Student: The target is a tetratricopeptide repeat protein from Methanospirillum sp., or possibly one domain of it: MLPAGIATASPGLEGPVVDAVSFYNQAVDAAENGSYEEALVLVDKSLQIKPDFYLAQITKAGLLSRKGDYDEAEVLLKKAEQNHKDNPYILAAMASLYIET

The starting minibinder is: SKIEKLLKKGEKIKKDPRPDSPNMLKIIKEFVKELKKNINKEAFESLMQAYVKLVNYVKETGKASKEAKDLIKEMKEFIDEKGYKFLKIKDEQ

Computed backbone of the complex, before any changes:
Amino acid sequence: MLPAGIATASPGLEGPVVDAVSFYNQAVDAAENGSYEEALVLVDKSLQIKPDFYLAQITKAGLLSRKGDYDEAEVLLKKAEQNHKDNPYILAAMASLYIET
Amino acid sequence: SKIEKLLKKGEKIKKDPRPDSPNMLKIIKEFVKELKKNINKEAFESLMQAYVKLVNYVKETGKASKEAKDLIKEMKEFIDEKGYKFLKIKDEQ
């Protein structure tokens, strides 16, 4: 009898976009638990699958800002803003970075 | 309704040219309190726009009361706490 978790694994059915979302959600959960290095690894996996995923870009920028890597965070948020003009979530993240510097 | 009143307050905050005035800071603080009780995505987006406006005004003018700085910190913490809940993609599709 197989463990239930193994039987439900079907990466081919979800496709690449679902995998990017899954890694993003895991990164958010890790960050909420204080596991910031794990969160950064997970969000990078999400962005490797979907490079223009602005939710993951915002999360990574927050993690970078936490590490003091403000220049990298700014570059990342500016790229997200270029592709998604007037997005309130991106603009709020940029404002948060602005007050850190 | 409570939601309609909340959304109208958000619009007033976005339109005010002096987001750092004592009266406007009080209005924003009440808006945050009510939003915490009755979380709503559209109102939360209005909060983020108000936050951006207040932050930019304070940084660009170089003048911020302690009250404005404290409110910015409170808004940032709330956005950080709840923003992920609106940004997480639900698995119900």

Where do they meet?

Tutor: Binder helix 3 lies against the target's P88, Y89, L91, A92, A95, S96, Y98 and I99. Helix 4 and the following loop reach a second patch, including the target's V21, N25, V28, D29, F53 and L55. All structures and binding effects here are computed and would need testing by experiment. Each trial makes replacements in the parent sequence, the best binder so far.

Student: Trial 1 is I89V. Binder I89 touches the target's V21, F53 and L55, and its backbone hydrogen-bonds to N25. What happens?

Tutor: The variant is predicted to bind about as well, so the parent sequence stays. The shorter valine keeps only V21, suggesting that the other contacts can be spared here.

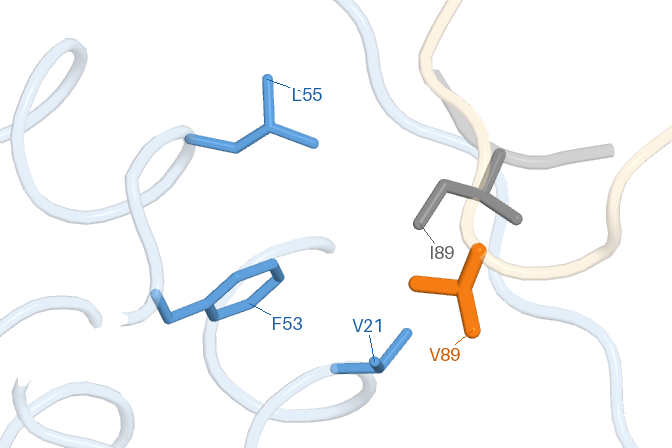
I89V beside target V21, F53 and L55, with the old side chain gray, the new one orange and target residues blue. Here and below, any dashes link polar atoms that lie close in one sampled model; the text goes by what most predictions agree on, which may be fewer bonds.

Student: Trial 2 pairs M48W with Y51F. M48 rests on the target's P88, Y89 and A92, while Y51 touches A92 and A95 and hydrogen-bonds to S96.

Tutor: This pair is predicted to bind worse and is dropped. Tryptophan loses target P88, and phenylalanine still packs but has no hydroxyl for S96. Either the added bulk or the missing bond could be responsible.

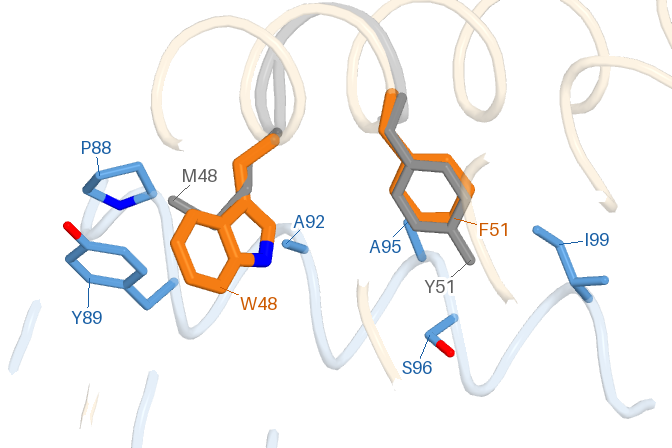
M48W and Y51F with target P88, Y89, A92 and S96.

Student: What about trial 3, V52I and N56H? V52 sits against the target's L91 and A92, and N56 grazes Y98.

Tutor: We discard it, as it is predicted to bind worse. Isoleucine keeps valine's partners, and histidine makes no lasting contact. Position 52 may be cramped, but the contacts give no clear explanation.

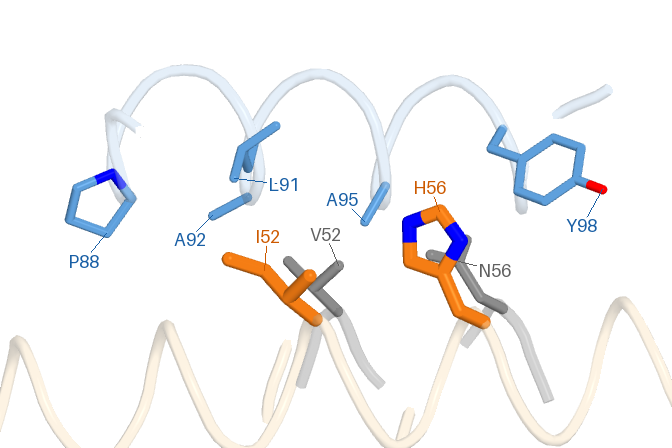
V52I and N56H near target L91, A92 and Y98.

Student: Trial 4 is M48L alone, changing the methionine on the target's P88, Y89 and A92.

Tutor: It is predicted to bind better and becomes the parent sequence. Leucine touches the same residues, and binder E45 gains a hydrogen bond to target Y89. A compact, less flexible side chain probably fits this hydrophobic spot more neatly.

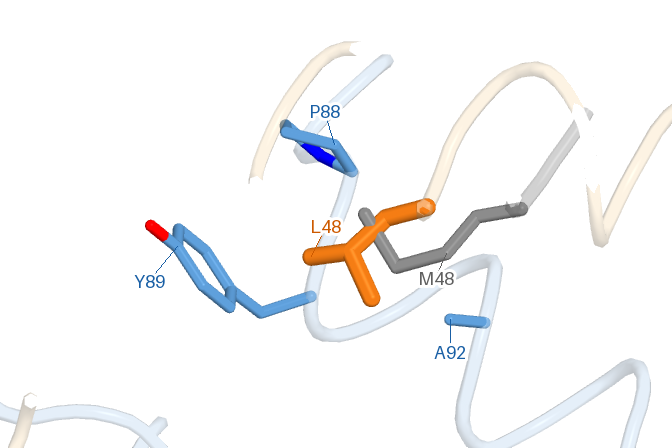
M48L against target P88, Y89 and A92.

Student: Trial 5 combines D80Q and Y84I. D80 has no regular partner, and Y84 now lies on the target's V28 and E32.

Tutor: Predicted binding hardly moves, and neither is kept. Glutamine makes no steady contact, while isoleucine holds V28 alone, so an aromatic ring seems optional there.

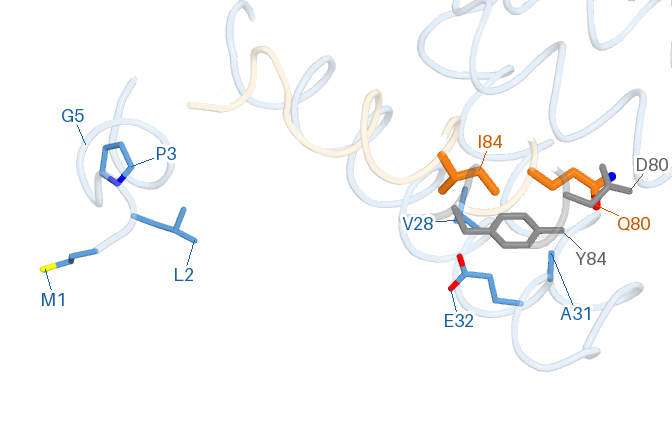
D80Q and Y84I with target V28, A31 and E32.

Student: In trial 6, K88R replaces a lysine that forms a salt bridge with the target's D29.

Tutor: The parent sequence stands, because this is predicted to bind much the same. Arginine bridges to both D29 and E32, but an extra charge pair may be worth little when water competes for it.

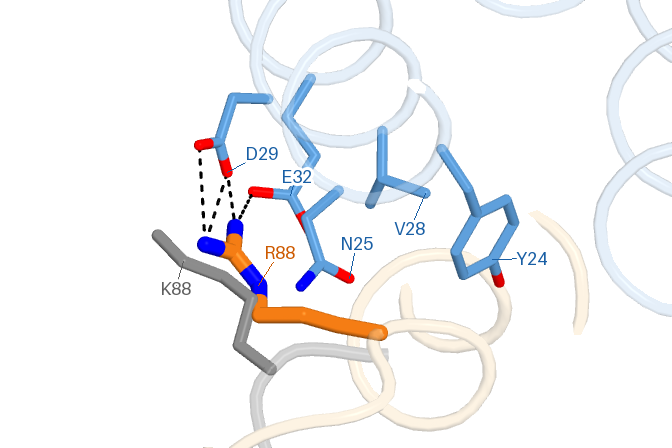
K88R near target D29 and E32.

Student: Trial 7 brings Y51D and E92Q. Y51 covers the target's A92, A95 and I99 and bonds to S96, while binder E92 has no steady contact.

Tutor: Together they are predicted to bind worse and are rejected. The binder shifts, aspartate only brushes A92 and A95, and glutamine finds no partner. A short, charged side chain probably suits this largely nonpolar surface poorly.

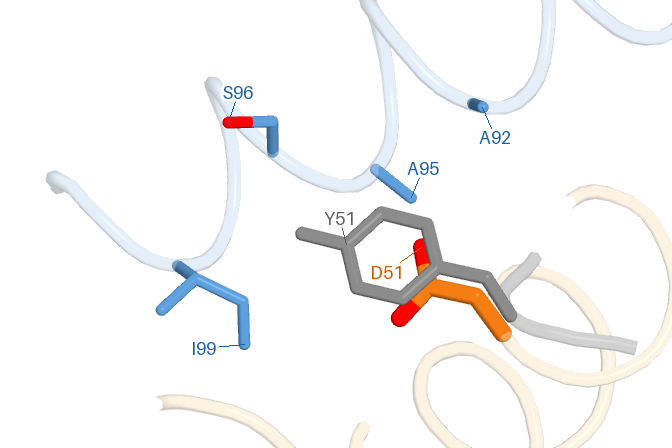
Y51D with target A92, A95, S96 and I99.

Student: And trial 8, E45F with V52L? E45 touches the target's P88 and Y89, hydrogen-bonding to the latter, and V52 meets L91 and A92.

Tutor: That design is predicted to bind far worse and is abandoned. It has no reliable modelled placement, so new contacts cannot be read. Losing the hydrogen bond or crowding the helix might each contribute.

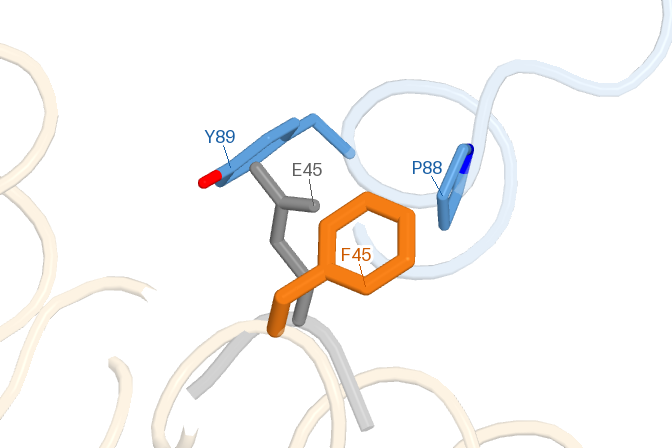
E45F beside target P88 and Y89.

Student: Trial 9 is Y84H plus K85F. Y84 contacts the target's V28 and E32, and K85 skims E32.

Tutor: It is predicted to bind similarly, leaving the parent sequence in place. Histidine retains V28, and phenylalanine still only skims E32. This part of helix 4 appears tolerant.

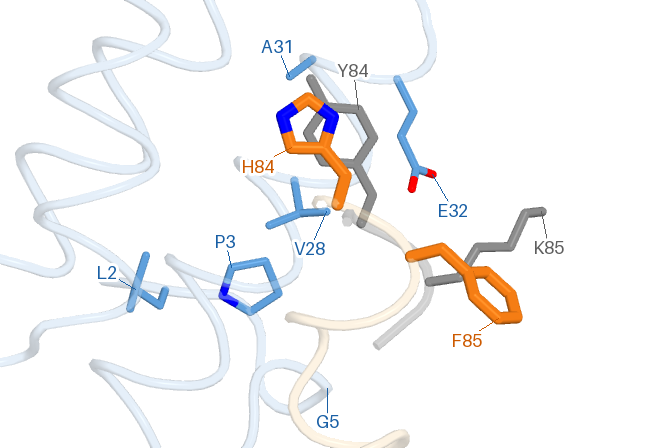
Y84H and K85F near target V28, A31 and E32.

Student: Trial 10, V52A, shortens the valine on the target's L91 and A92.

Tutor: Predicted binding is essentially level, so it is not adopted. Alanine keeps L91 and gives up A92. A methyl group is apparently enough here.

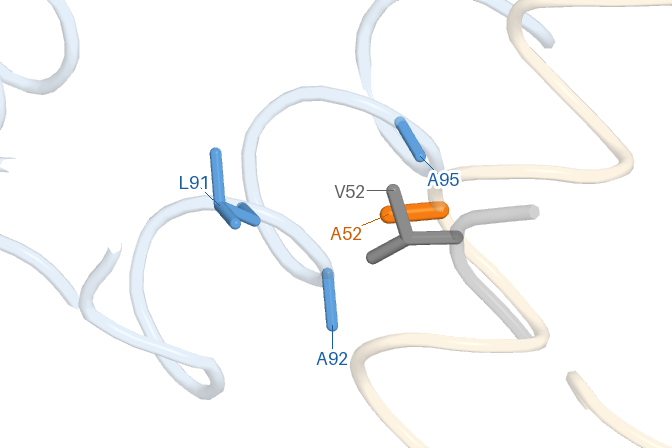
V52A with target L91, A92 and A95.

Student: Trial 11 joins N56M and E92K. N56 just reaches the target's Y98, and binder E92 holds nothing consistently.

Tutor: These are predicted to bind about equally well, and we keep neither. The binder shifts, methionine settles on Y98, and lysine has no steady partner. Binder Y84 loses target E32, perhaps offsetting the new contact.

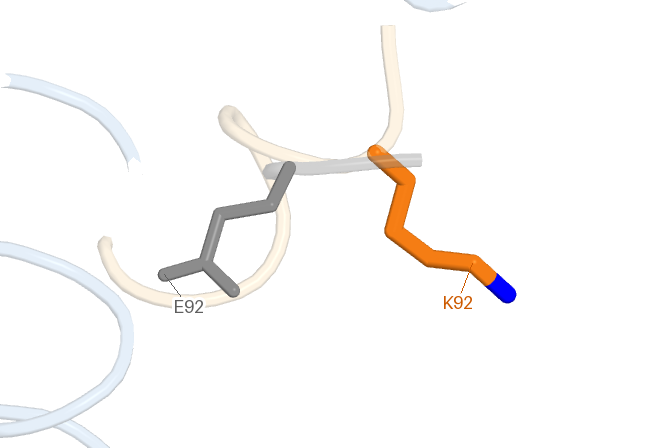
E92K, with the old binder overlaid on the new pose and no target residue close enough to draw.

Student: Trial 12 has G83K and K88R. G83 makes no steady contact, and K88 pairs with the target's D29.

Tutor: The combination is predicted to bind better, and both enter the parent sequence. Arginine lies on target V28 and bridges to D29 and E32, while lysine grazes G62. Since K88R alone was neutral, G83K or the pairing seems to matter, possibly because lysine steadies a helix better than glycine.

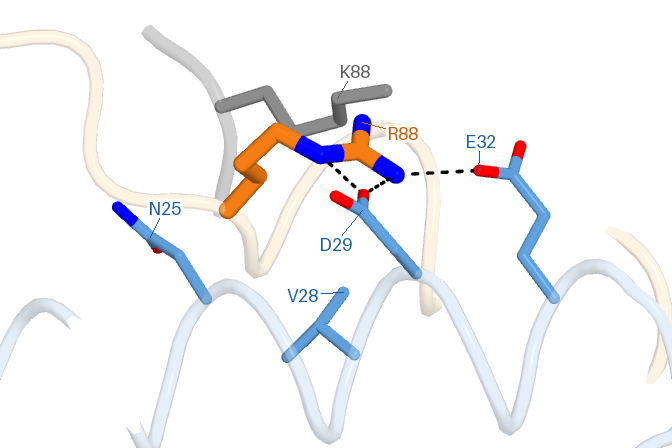
K88R with target N25, V28, D29 and E32.

Student: Trial 13 makes K59Y and F86T. K59 leans on the target's Y98, and F86 on its Y89.

Tutor: This one is predicted to bind worse and is set aside. Tyrosine touches Y98 and I99, but threonine loses Y89, and binder L87 loses its backbone hydrogen bond to target Y24. Those losses may outweigh the added packing.

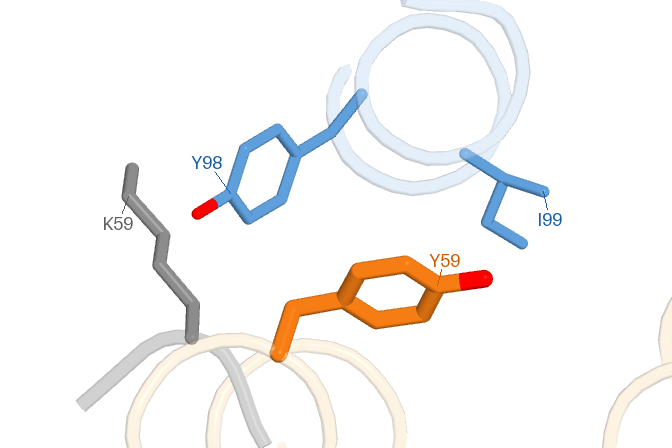
K59Y beside target Y98 and I99.

Student: Trial 14 couples G10I with V52A. G10, in helix 1, has no stable target contact, and V52 touches the target's L91 and A92.

Tutor: Both are carried forward, since the pair is predicted to bind better. Alanine keeps only L91, and isoleucine makes no steady target contact, so the interface does not explain the gain. V52A was neutral in an earlier parent sequence, and G10I may support the binder's fold, but it is never tried alone.

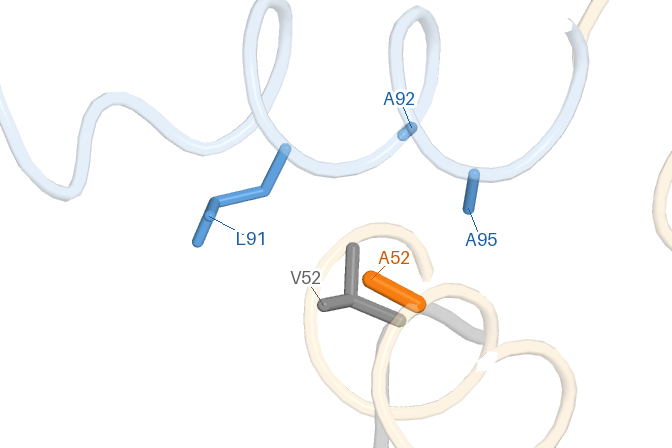
V52A near target L91, A92 and A95.

Student: Trial 15 is Y51V with Y84F. Y51 packs against the target's A92 and A95 and bonds to S96, while Y84 spans V28, A31 and E32.

Tutor: It is predicted to bind far worse, and the parent sequence remains. Valine has no steady target contact, and phenylalanine retains only V28. Position 84 tolerated earlier replacements, making Y51V the likelier cause.

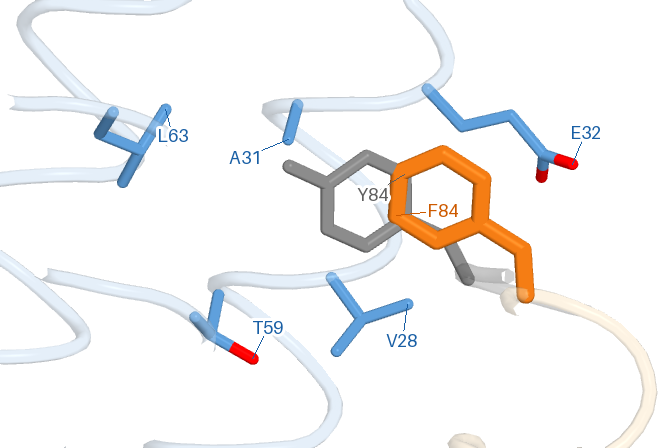
Y84F with target V28, A31 and E32.

Student: Trial 16 pairs E45L and Y51Q. E45 meets the target's P88 and bonds to Y89, and Y51 covers A92 and A95 and bonds to S96.

Tutor: Neither is retained, as the design is predicted to bind far worse. Leucine touches only Y89, and glutamine merely brushes A92, A95 and I99. Both hydrogen bonds disappear along with some packing, which plausibly explains the decline.

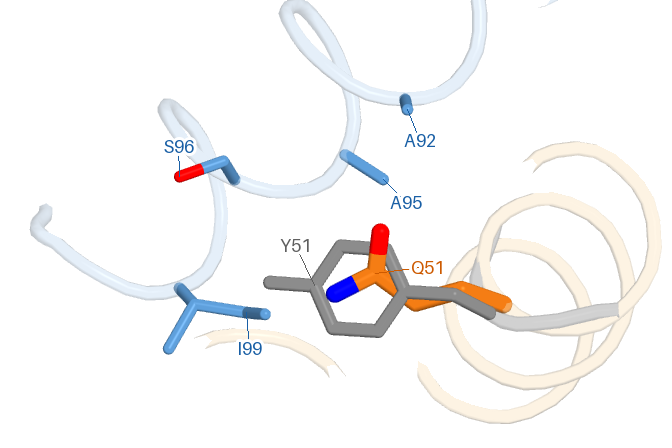
Y51Q near target A92, A95, S96 and I99.

Student: Which design is best overall?

Tutor: The one from trial 14, carrying G10I, M48L, V52A, G83K and K88R. It is predicted to bind far better than the start, with a confidently modelled interface: SKIEKLLKKIEKIKKDPRPDSPNMLKIIKEFVKELKKNINKEAFESLLQAYAKLVNYVKETGKASKEAKDLIKEMKEFIDEKKYKFLRIKDEQ

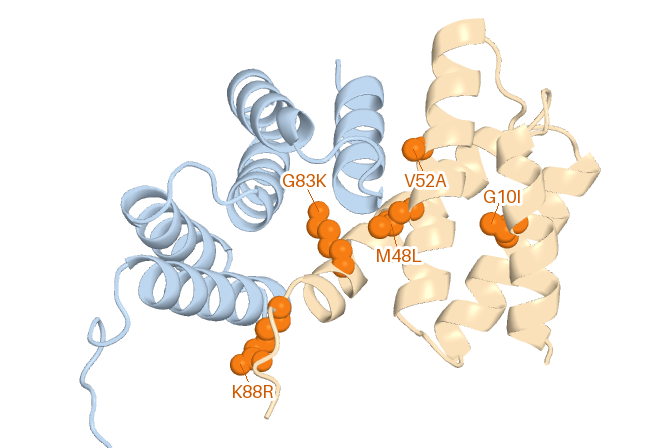
The final complex, with the target pale blue, the binder pale orange and side chains that differ from the start as orange spheres.

Student: So what does this target want from a binder?

Tutor: On helix 3, the predictions favor leucine at 48 against the target's P88, Y89 and A92, and a small side chain at 52 against L91. They also favor E45 and Y51, which combine packing with hydrogen bonds to target Y89 and S96. Binder F44, V55 and K59 complete that face.

At the second patch, they favor arginine at 88 near the target's D29, together with lysine at 83. Binder positions 84 and 89 tolerate smaller side chains that still reach target V28 and V21, respectively. Away from the interface, I10 accompanies A52 in the best design.

The predictions discourage replacing E45 or Y51, putting tryptophan at 48, enlarging 52, or combining K59Y with F86T. Each warning comes from paired replacements, so the individual blame remains uncertain.